Engineer: How does a binder grip a helical surface crowded with lysine and arginine, with only a few nonpolar side chains among them? That is the problem posed by small ribosomal subunit protein bS20 from Bacillota.

The target sequence is MANIKSAKKRIKQTQVRTLRNKIRKTMVRTAVRRFEDALNRNDLESAEMALRFCYARLDRAAQKGAIHRNAAARKKSRLTQRLNKLKSASA

The starting minibinder, 87 residues long, is SQAEIDAALAKKYLARIKYYIQKLKDLRIENKRQGNKETPEYKRKRAYYLAQIANTAGEGIEVMTDGLWAQAFEGIDEVEEIFNSPN

Predicted complex (target, then binder):
Amino acid sequence: MANIKSAKKRIKQTQVRTLRNKIRKTMVRTAVRRFEDALNRNDLESAEMALRFCYARLDRAAQKGAIHRNAAARKKSRLTQRLNKLKSASA
Amino acid sequence: SQAEIDAALAKKYLARIKYYIQKLKDLRIENKRQGNKETPEYKRKRAYYLAQIANTAGEGIEVMTDGLWAQAFEGIDEVEEIFNSPN
Repeated sequence: MANIKSAKKRIKQTQVRTLRNKIRKTMVRTAVRRFEDALNRNDLESAEMALRFCYARLDRAAQKGAIHRNAAARKKSRLTQRLNKLKSASA
Repeated sequence: SQAEIDAALAKKYLARIKYYIQKLKDLRIENKRQGNKETPEYKRKRAYYLAQIANTAGEGIEVMTDGLWAQAFEGIDEVEEIFNSPN
């Protein structure tokens, strides 16, 4: 109860901060789409490169507060699992 | 060459983002001079310039380099400082 007022005071987003976060989220989404495209082509080398790019975008977005670090970690794990499934199927 | 075309596009997108960044700065500076009134016109212009930056950034995703993004985000941070400044 006592922390509700404190949390409301501390969490105040501006329209400019919302813009910055939106741009970073769009950069992540685009990176993931490139990875998905490489997976759909069964192009493992491109998918591995795209996954590294996804990691960089997710890490940066989390560092800058656009997404929560736990959400970034979960997304990285899920993307890596998708690549590993393709690797296993191609072996 | 495609690399030269992509570089020209990236610079064009950054220039457009910087243009609307400056429009936001000018809008806030004039708003302060007029007593910080949040008129409907001020709010509409602010929303329009913010949307133009977001849309242009989305168009530039595929061609803008990390260095150009750093310039764009630096400009956005400058806008935030001016908007939050008491003067």

Analyst: The structures and binding effects here all come from prediction, and none is measured. Each trial is compared with the working design, the best variant up to that point.

Engineer: What does Ile61Ala do, in the binder's second helix?

Analyst: It is predicted to be helpful, and it enters the working design. Ile61 lies against target Thr26, Met27 and Thr30, whereas alanine reaches only Thr30. Binder Glu62 gains a backbone hydrogen bond with target Arg34, and binder Ile76 meets target Leu19, so removing bulk may let the helices settle closer.

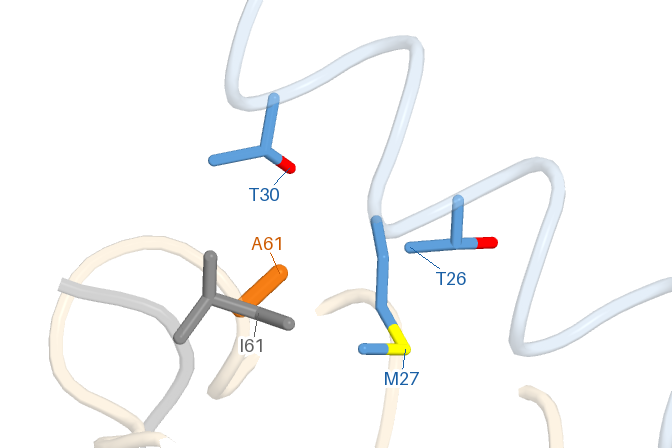
Ile61Ala, with the old side chain gray, the new one orange, and target Thr26, Met27 and Thr30 blue. These views use one predicted model apiece and draw its polar contacts as dashes; the text goes by what most predictions agree on, which may be fewer bonds.

Engineer: And Leu50Arg with Gly58Tyr, on the same helix?

Analyst: Predicted binding is far weaker, with no reliable placement of the binder. Leu50 rests on target Gln15 and Leu19, while Gly58 grazes target Thr26. A charge on a nonpolar contact or a ring in a tight space could each be responsible.

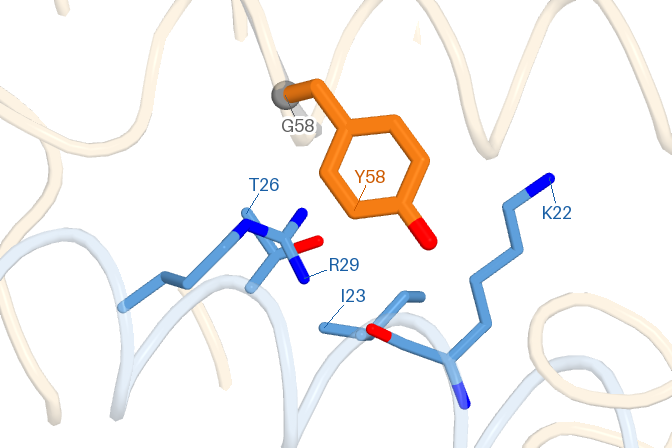
Gly58Tyr overlaid on the earlier pose, with target Lys22, Ile23, Thr26 and Arg29.

Engineer: How about Arg28Leu, in the first helix?

Analyst: It is predicted to be harmless, but brings no gain and is not kept. Arg28 sits near the like charge of target Lys12, and leucine makes no steady contact. Binder Asn36 and Glu38 pick up target Lys8, without evident benefit.

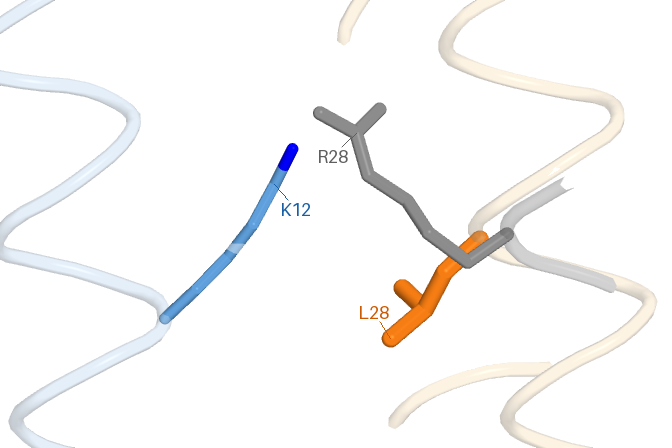
Arg28Leu and target Lys12.

Engineer: What about Glu80Arg, in the third helix?

Analyst: That is predicted to be very harmful. Glu80 touches target Val16 and forms a salt bridge with target Arg20. The variant has no dependable bound arrangement, plausibly because reversing the charge turns attraction into repulsion.

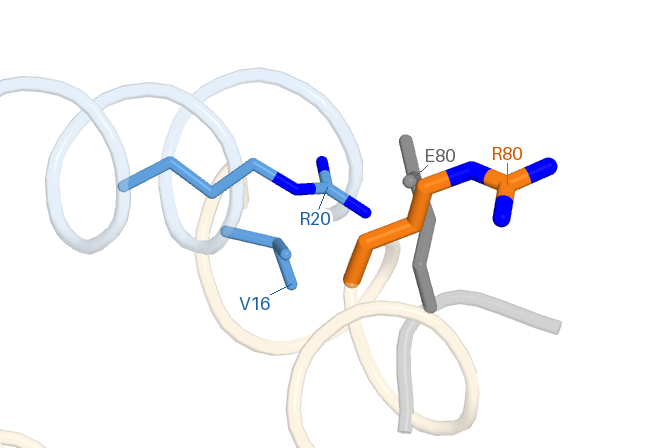
Glu80Arg overlaid on the earlier pose, with target Val16 and Arg20.

Engineer: And Trp69Val, also in the third helix?

Analyst: Predicted binding weakens sharply. The broad tryptophan ring covers target Ile23 and Met27, and with valine the binder's position becomes uncertain. Valine is nonpolar too, but probably too short to fill that space.

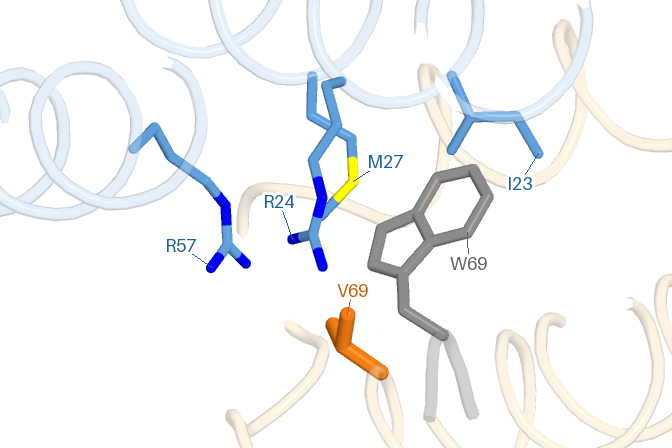
Trp69Val with target Ile23, Arg24, Met27 and Arg57.

Engineer: What comes of Glu62His in the second helix with Asn84Asp in the third?

Analyst: Predicted binding is about the same, so neither is adopted. Glu62 touches target Thr30, forms salt bridges with target Arg33 and Arg34, and has that backbone hydrogen bond to Arg34. Histidine keeps only the hydrogen bond. Asn84 skims target Lys9 and Gln13, while aspartate settles against Lys9.

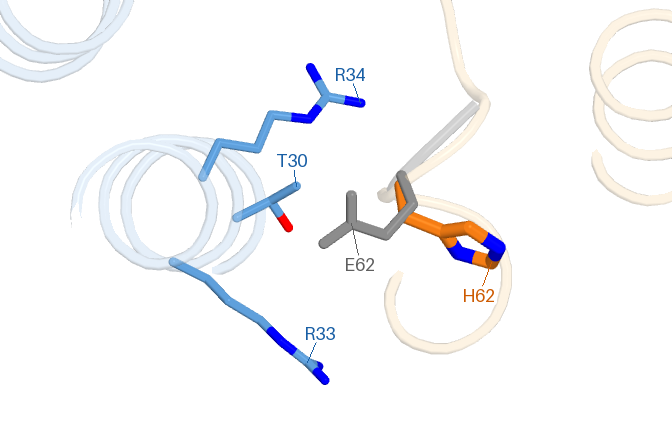
Glu62His with target Thr30, Arg33 and Arg34.

Engineer: And Glu62Gln alone?

Analyst: The edit is predicted to be harmless, though no improvement. Glutamine keeps the contact with target Thr30 and the backbone bond, and trades the salt bridges for another hydrogen bond to target Arg34. The negative charge here appears dispensable.

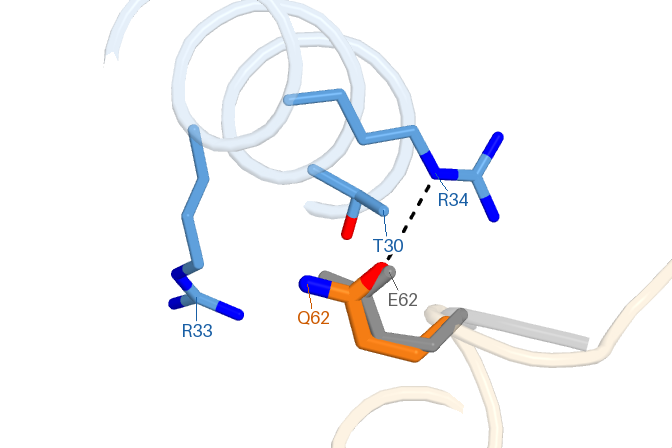
Glu62Gln with target Thr30, Arg33 and Arg34.

Engineer: What does Glu62Trp give?

Analyst: Weaker predicted binding, so glutamate stays. Only the backbone bond to target Arg34 survives. Histidine loses the same contacts without a penalty in its paired trial, so those losses do not explain the difference. The bulky, nonpolar ring may suit this polar spot poorly.

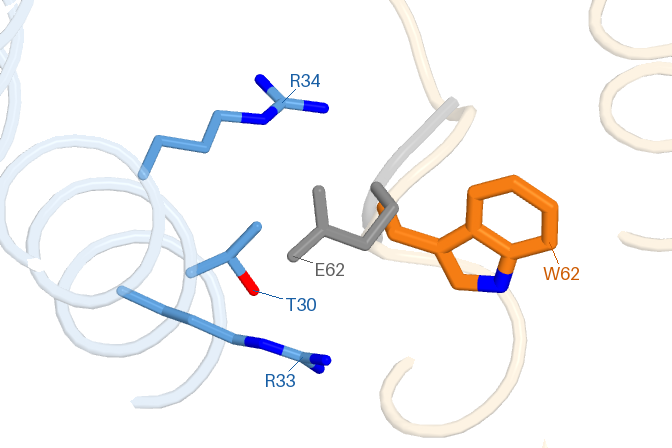
Glu62Trp with target Thr30, Arg33 and Arg34.

Engineer: How does Asn84Glu fare, near the binder's C-terminus?

Analyst: It leaves predicted binding essentially unchanged and is set aside. Light contact with target Lys9 and Gln13 becomes firmer contact with Gln13. This edge of the interface seems tolerant of different polar residues.

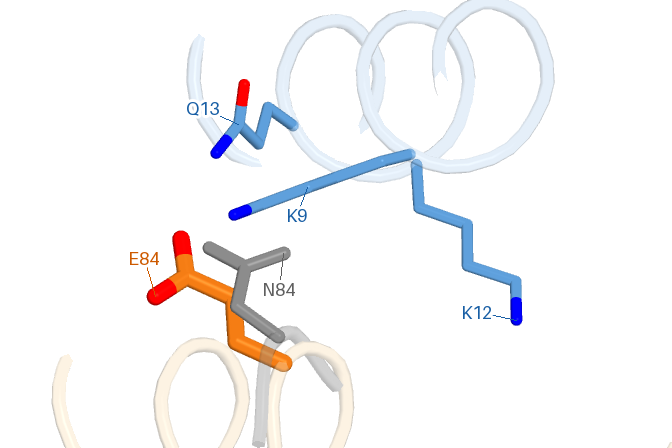
Asn84Glu with target Lys9, Lys12 and Gln13.

Engineer: And Ala57Val, in the second helix?

Analyst: Predicted binding is much weaker. Alanine sits against target Ile23, and valine reaches target Thr26 as well. However, binder Leu50 loses target Leu19, binder Ala61 loses target Thr30, and binder Glu62 loses its salt bridge to target Arg34. The branched side chain probably wedges the helices apart.

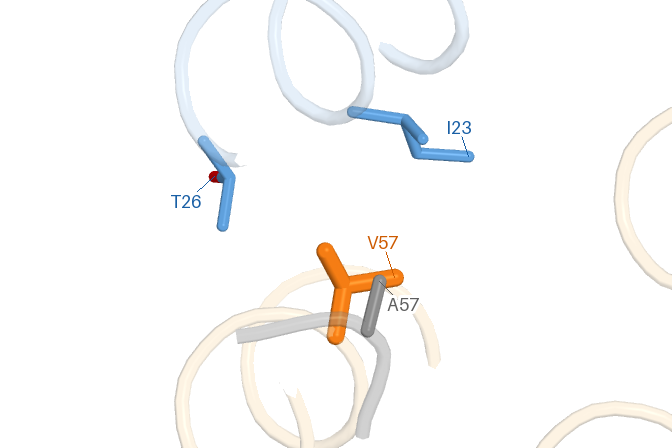
Ala57Val with target Ile23 and Thr26.

Engineer: What about Leu50His together with Asp66Trp, in the third helix?

Analyst: The pair is predicted to be very harmful, and no clear binding mode emerges. It replaces both the leucine on target Gln15 and Leu19 and the aspartate that forms a salt bridge with target Arg57. Either loss could matter.

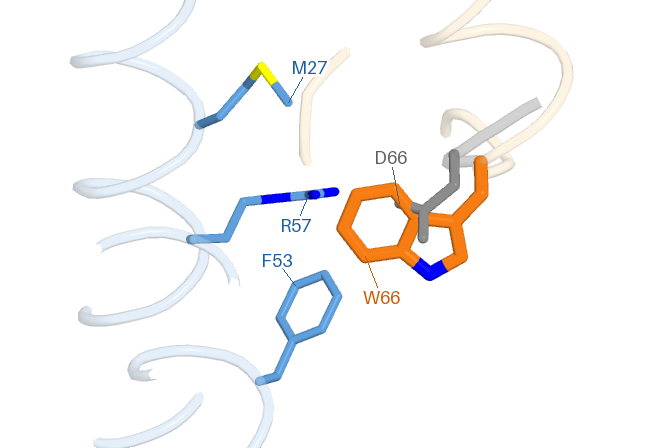
Asp66Trp overlaid on the earlier pose, with target Met27, Phe53 and Arg57.

Engineer: And the third-helix neighbours, Ile76Phe and Asp77Gln?

Analyst: Predicted binding falls steeply, leaving the complex poorly defined. Ile76 fits against target Leu19 and Arg20, and Asp77 pairs with that arginine's charge. Phenylalanine may crowd the site and glutamine cannot form a salt bridge, but the trial does not separate these effects.

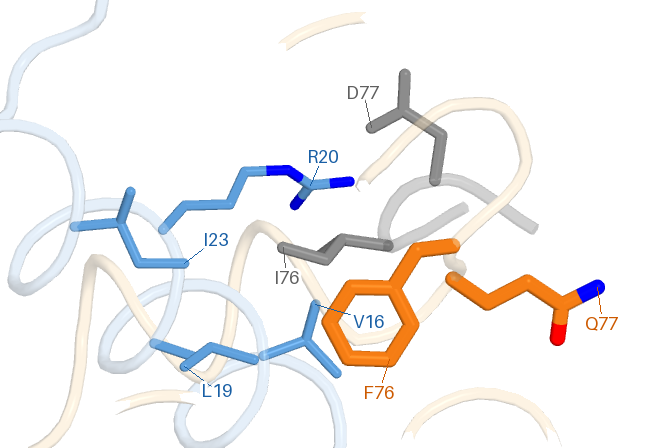
Ile76Phe and Asp77Gln overlaid on the earlier pose, with target Val16, Leu19, Arg20 and Ile23.

Engineer: What happens with Ala61Asp and Asp66Leu?

Analyst: They are predicted to be strongly harmful together, and the binder cannot be placed with confidence. Aspartate puts a charge where alanine fits against target Thr30, perhaps at a cost in shedding water. Leucine removes the charge that pairs with target Arg57. Neither can be blamed alone.

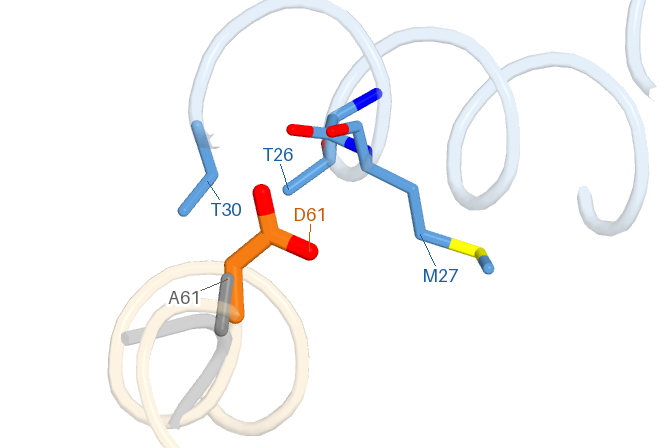
Ala61Asp overlaid on the earlier pose, with target Thr26, Met27 and Thr30.

Engineer: And Phe83Glu, late in the third helix?

Analyst: Predicted binding holds about level, and the edit is not kept. Phenylalanine only brushes target Lys12, and glutamate only brushes target Val16. Binder Glu38 and Arg46 gain contacts with Lys12, possibly offsetting Arg46's lost packing against target Gln15 and binder Leu50's against target Leu19.

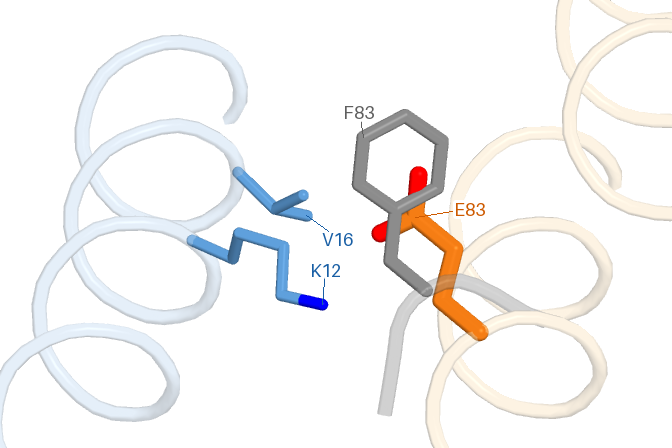
Phe83Glu with target Lys12 and Val16.

Engineer: How about Asp66Glu with Phe83Ile?

Analyst: This combination is predicted to be harmful. Glu66 preserves the salt bridge to target Arg57, and Ile83 presses against target Lys12. But the same packing against target Gln15 and Leu19 is lost, and binder Arg46 approaches the like charge of Lys12. The longer acid may shift the binder, though its role is not isolated.

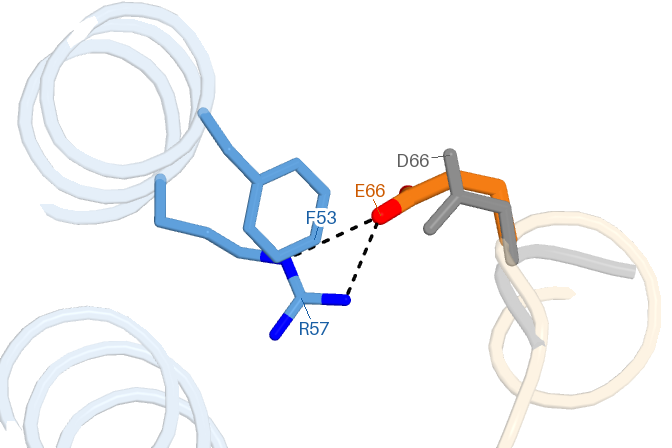
Asp66Glu with target Phe53 and Arg57.

Engineer: And Asp66Glu with Arg46Asn, in the second helix?

Analyst: Predicted binding is far weaker, with no trustworthy pose. Arg46 lies along target Gln15 and hydrogen bonds to it, which asparagine may be too short to do. Every trial that changes binder Asp66 loses ground, but each includes another edit.

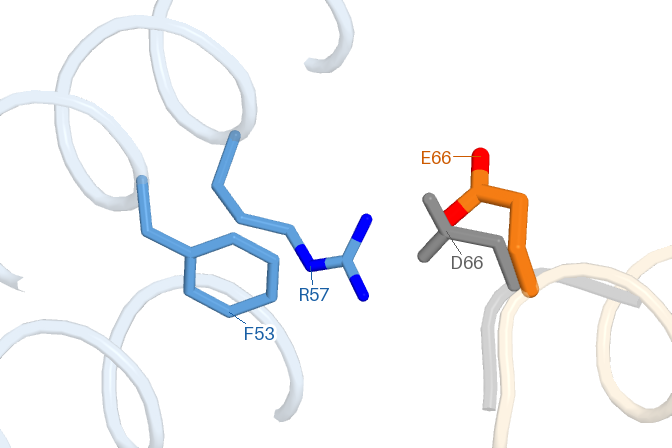
Asp66Glu overlaid on the earlier pose, with target Phe53 and Arg57.

Engineer: What does Phe73Glu do, in the third helix?

Analyst: It is predicted to be very harmful, and the binder has no settled position. Phe73 nestles among target Arg20, Ile23, Arg24 and Met27. Although an acid might seem suited to those arginines, their hydrocarbon stems probably join Ile23 and Met27 in a nonpolar patch that favors the ring.

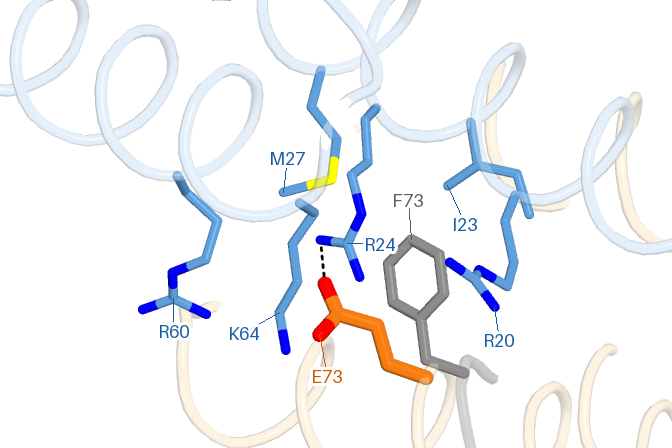
Phe73Glu with target Arg20, Ile23, Arg24, Met27, Arg60 and Lys64.

Engineer: And Arg28Leu combined with Phe83Ile?

Analyst: Predicted binding is stronger, and both join the working design. Leu28 removes a positive charge near target Lys12, and Ile83 sits against that lysine more fully than phenylalanine does. Binder Asn36 and Glu38 also engage target Lys8. In exchange, binder Arg46 nears Lys12, and some packing against target Gln15, Val16 and Thr30 is lost. Arg28Leu alone is neutral and Phe83Ile never appears alone, so the credit goes to the pair.

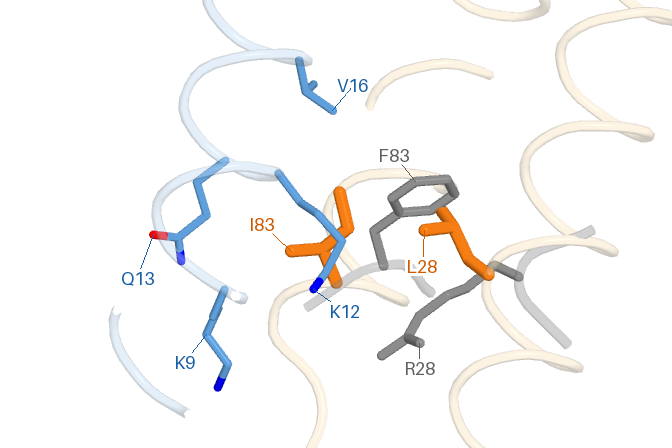
Phe83Ile and Arg28Leu with target Lys9, Lys12, Gln13 and Val16.

Engineer: What about Ile83Tyr?

Analyst: It weakens predicted binding, so isoleucine stays. Tyrosine keeps the contact with target Lys12 and adds target Val16, but Lys12 loses its salt bridge with binder Glu38 and its contact with binder Arg46. The larger ring may disturb the arrangement around that lysine.

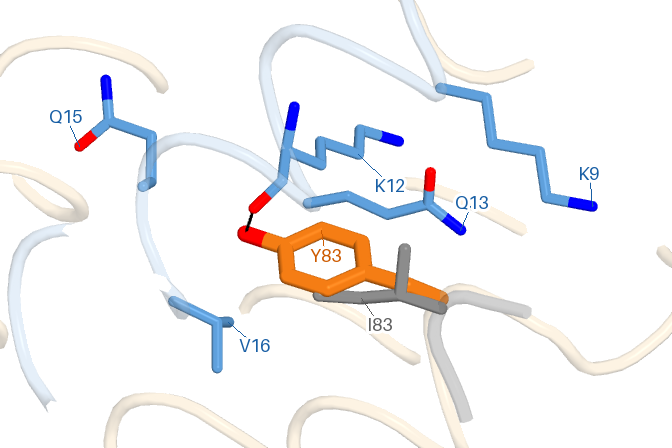
Ile83Tyr with target Lys9, Lys12, Gln13, Gln15 and Val16.

Engineer: Which design ranks best overall?

Analyst: The one carrying Arg28Leu, Ile61Ala and Phe83Ile, with predicted binding far stronger than the starting design's. Its sequence is SQAEIDAALAKKYLARIKYYIQKLKDLLIENKRQGNKETPEYKRKRAYYLAQIANTAGEGAEVMTDGLWAQAFEGIDEVEEIINSPN

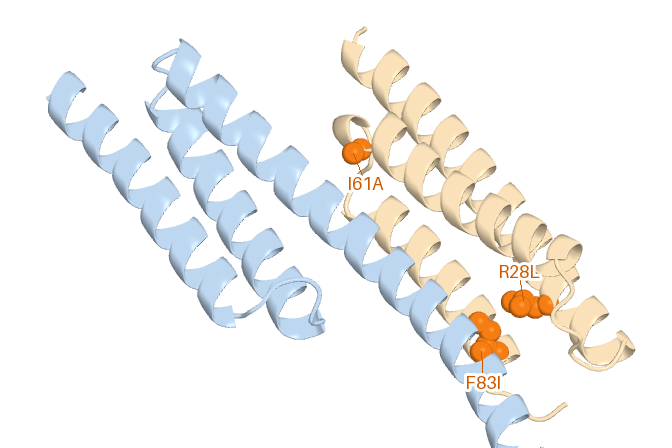
The whole final complex, with the target pale blue, the binder pale orange, and side chains that differ from the start as orange spheres.

Engineer: So what does this target want from a binder?

Analyst: The predictions favor a nonpolar core over target Leu19, Ile23 and Met27. The binder's aromatic Trp69 and Phe73 have the clearest support, while the case for aliphatic Leu50 and Ile76 rests on paired edits. Binder positions 57 and 61 do best small, as alanine.

Around that core, they favor an acid at binder position 80, facing target Arg20. Less directly, they support binder Asp77 on the same arginine, Asp66 on target Arg57 and Arg46 on target Gln15. Near target Lys12, they favor binder Leu28 and Ile83 together, while positions 62 and 84 accept several polar residues.

The things to avoid in the binder are extra bulk at 57 or 61, a shrunken or charged aromatic core, a positive charge at 80, tryptophan at 62 and tyrosine at 83.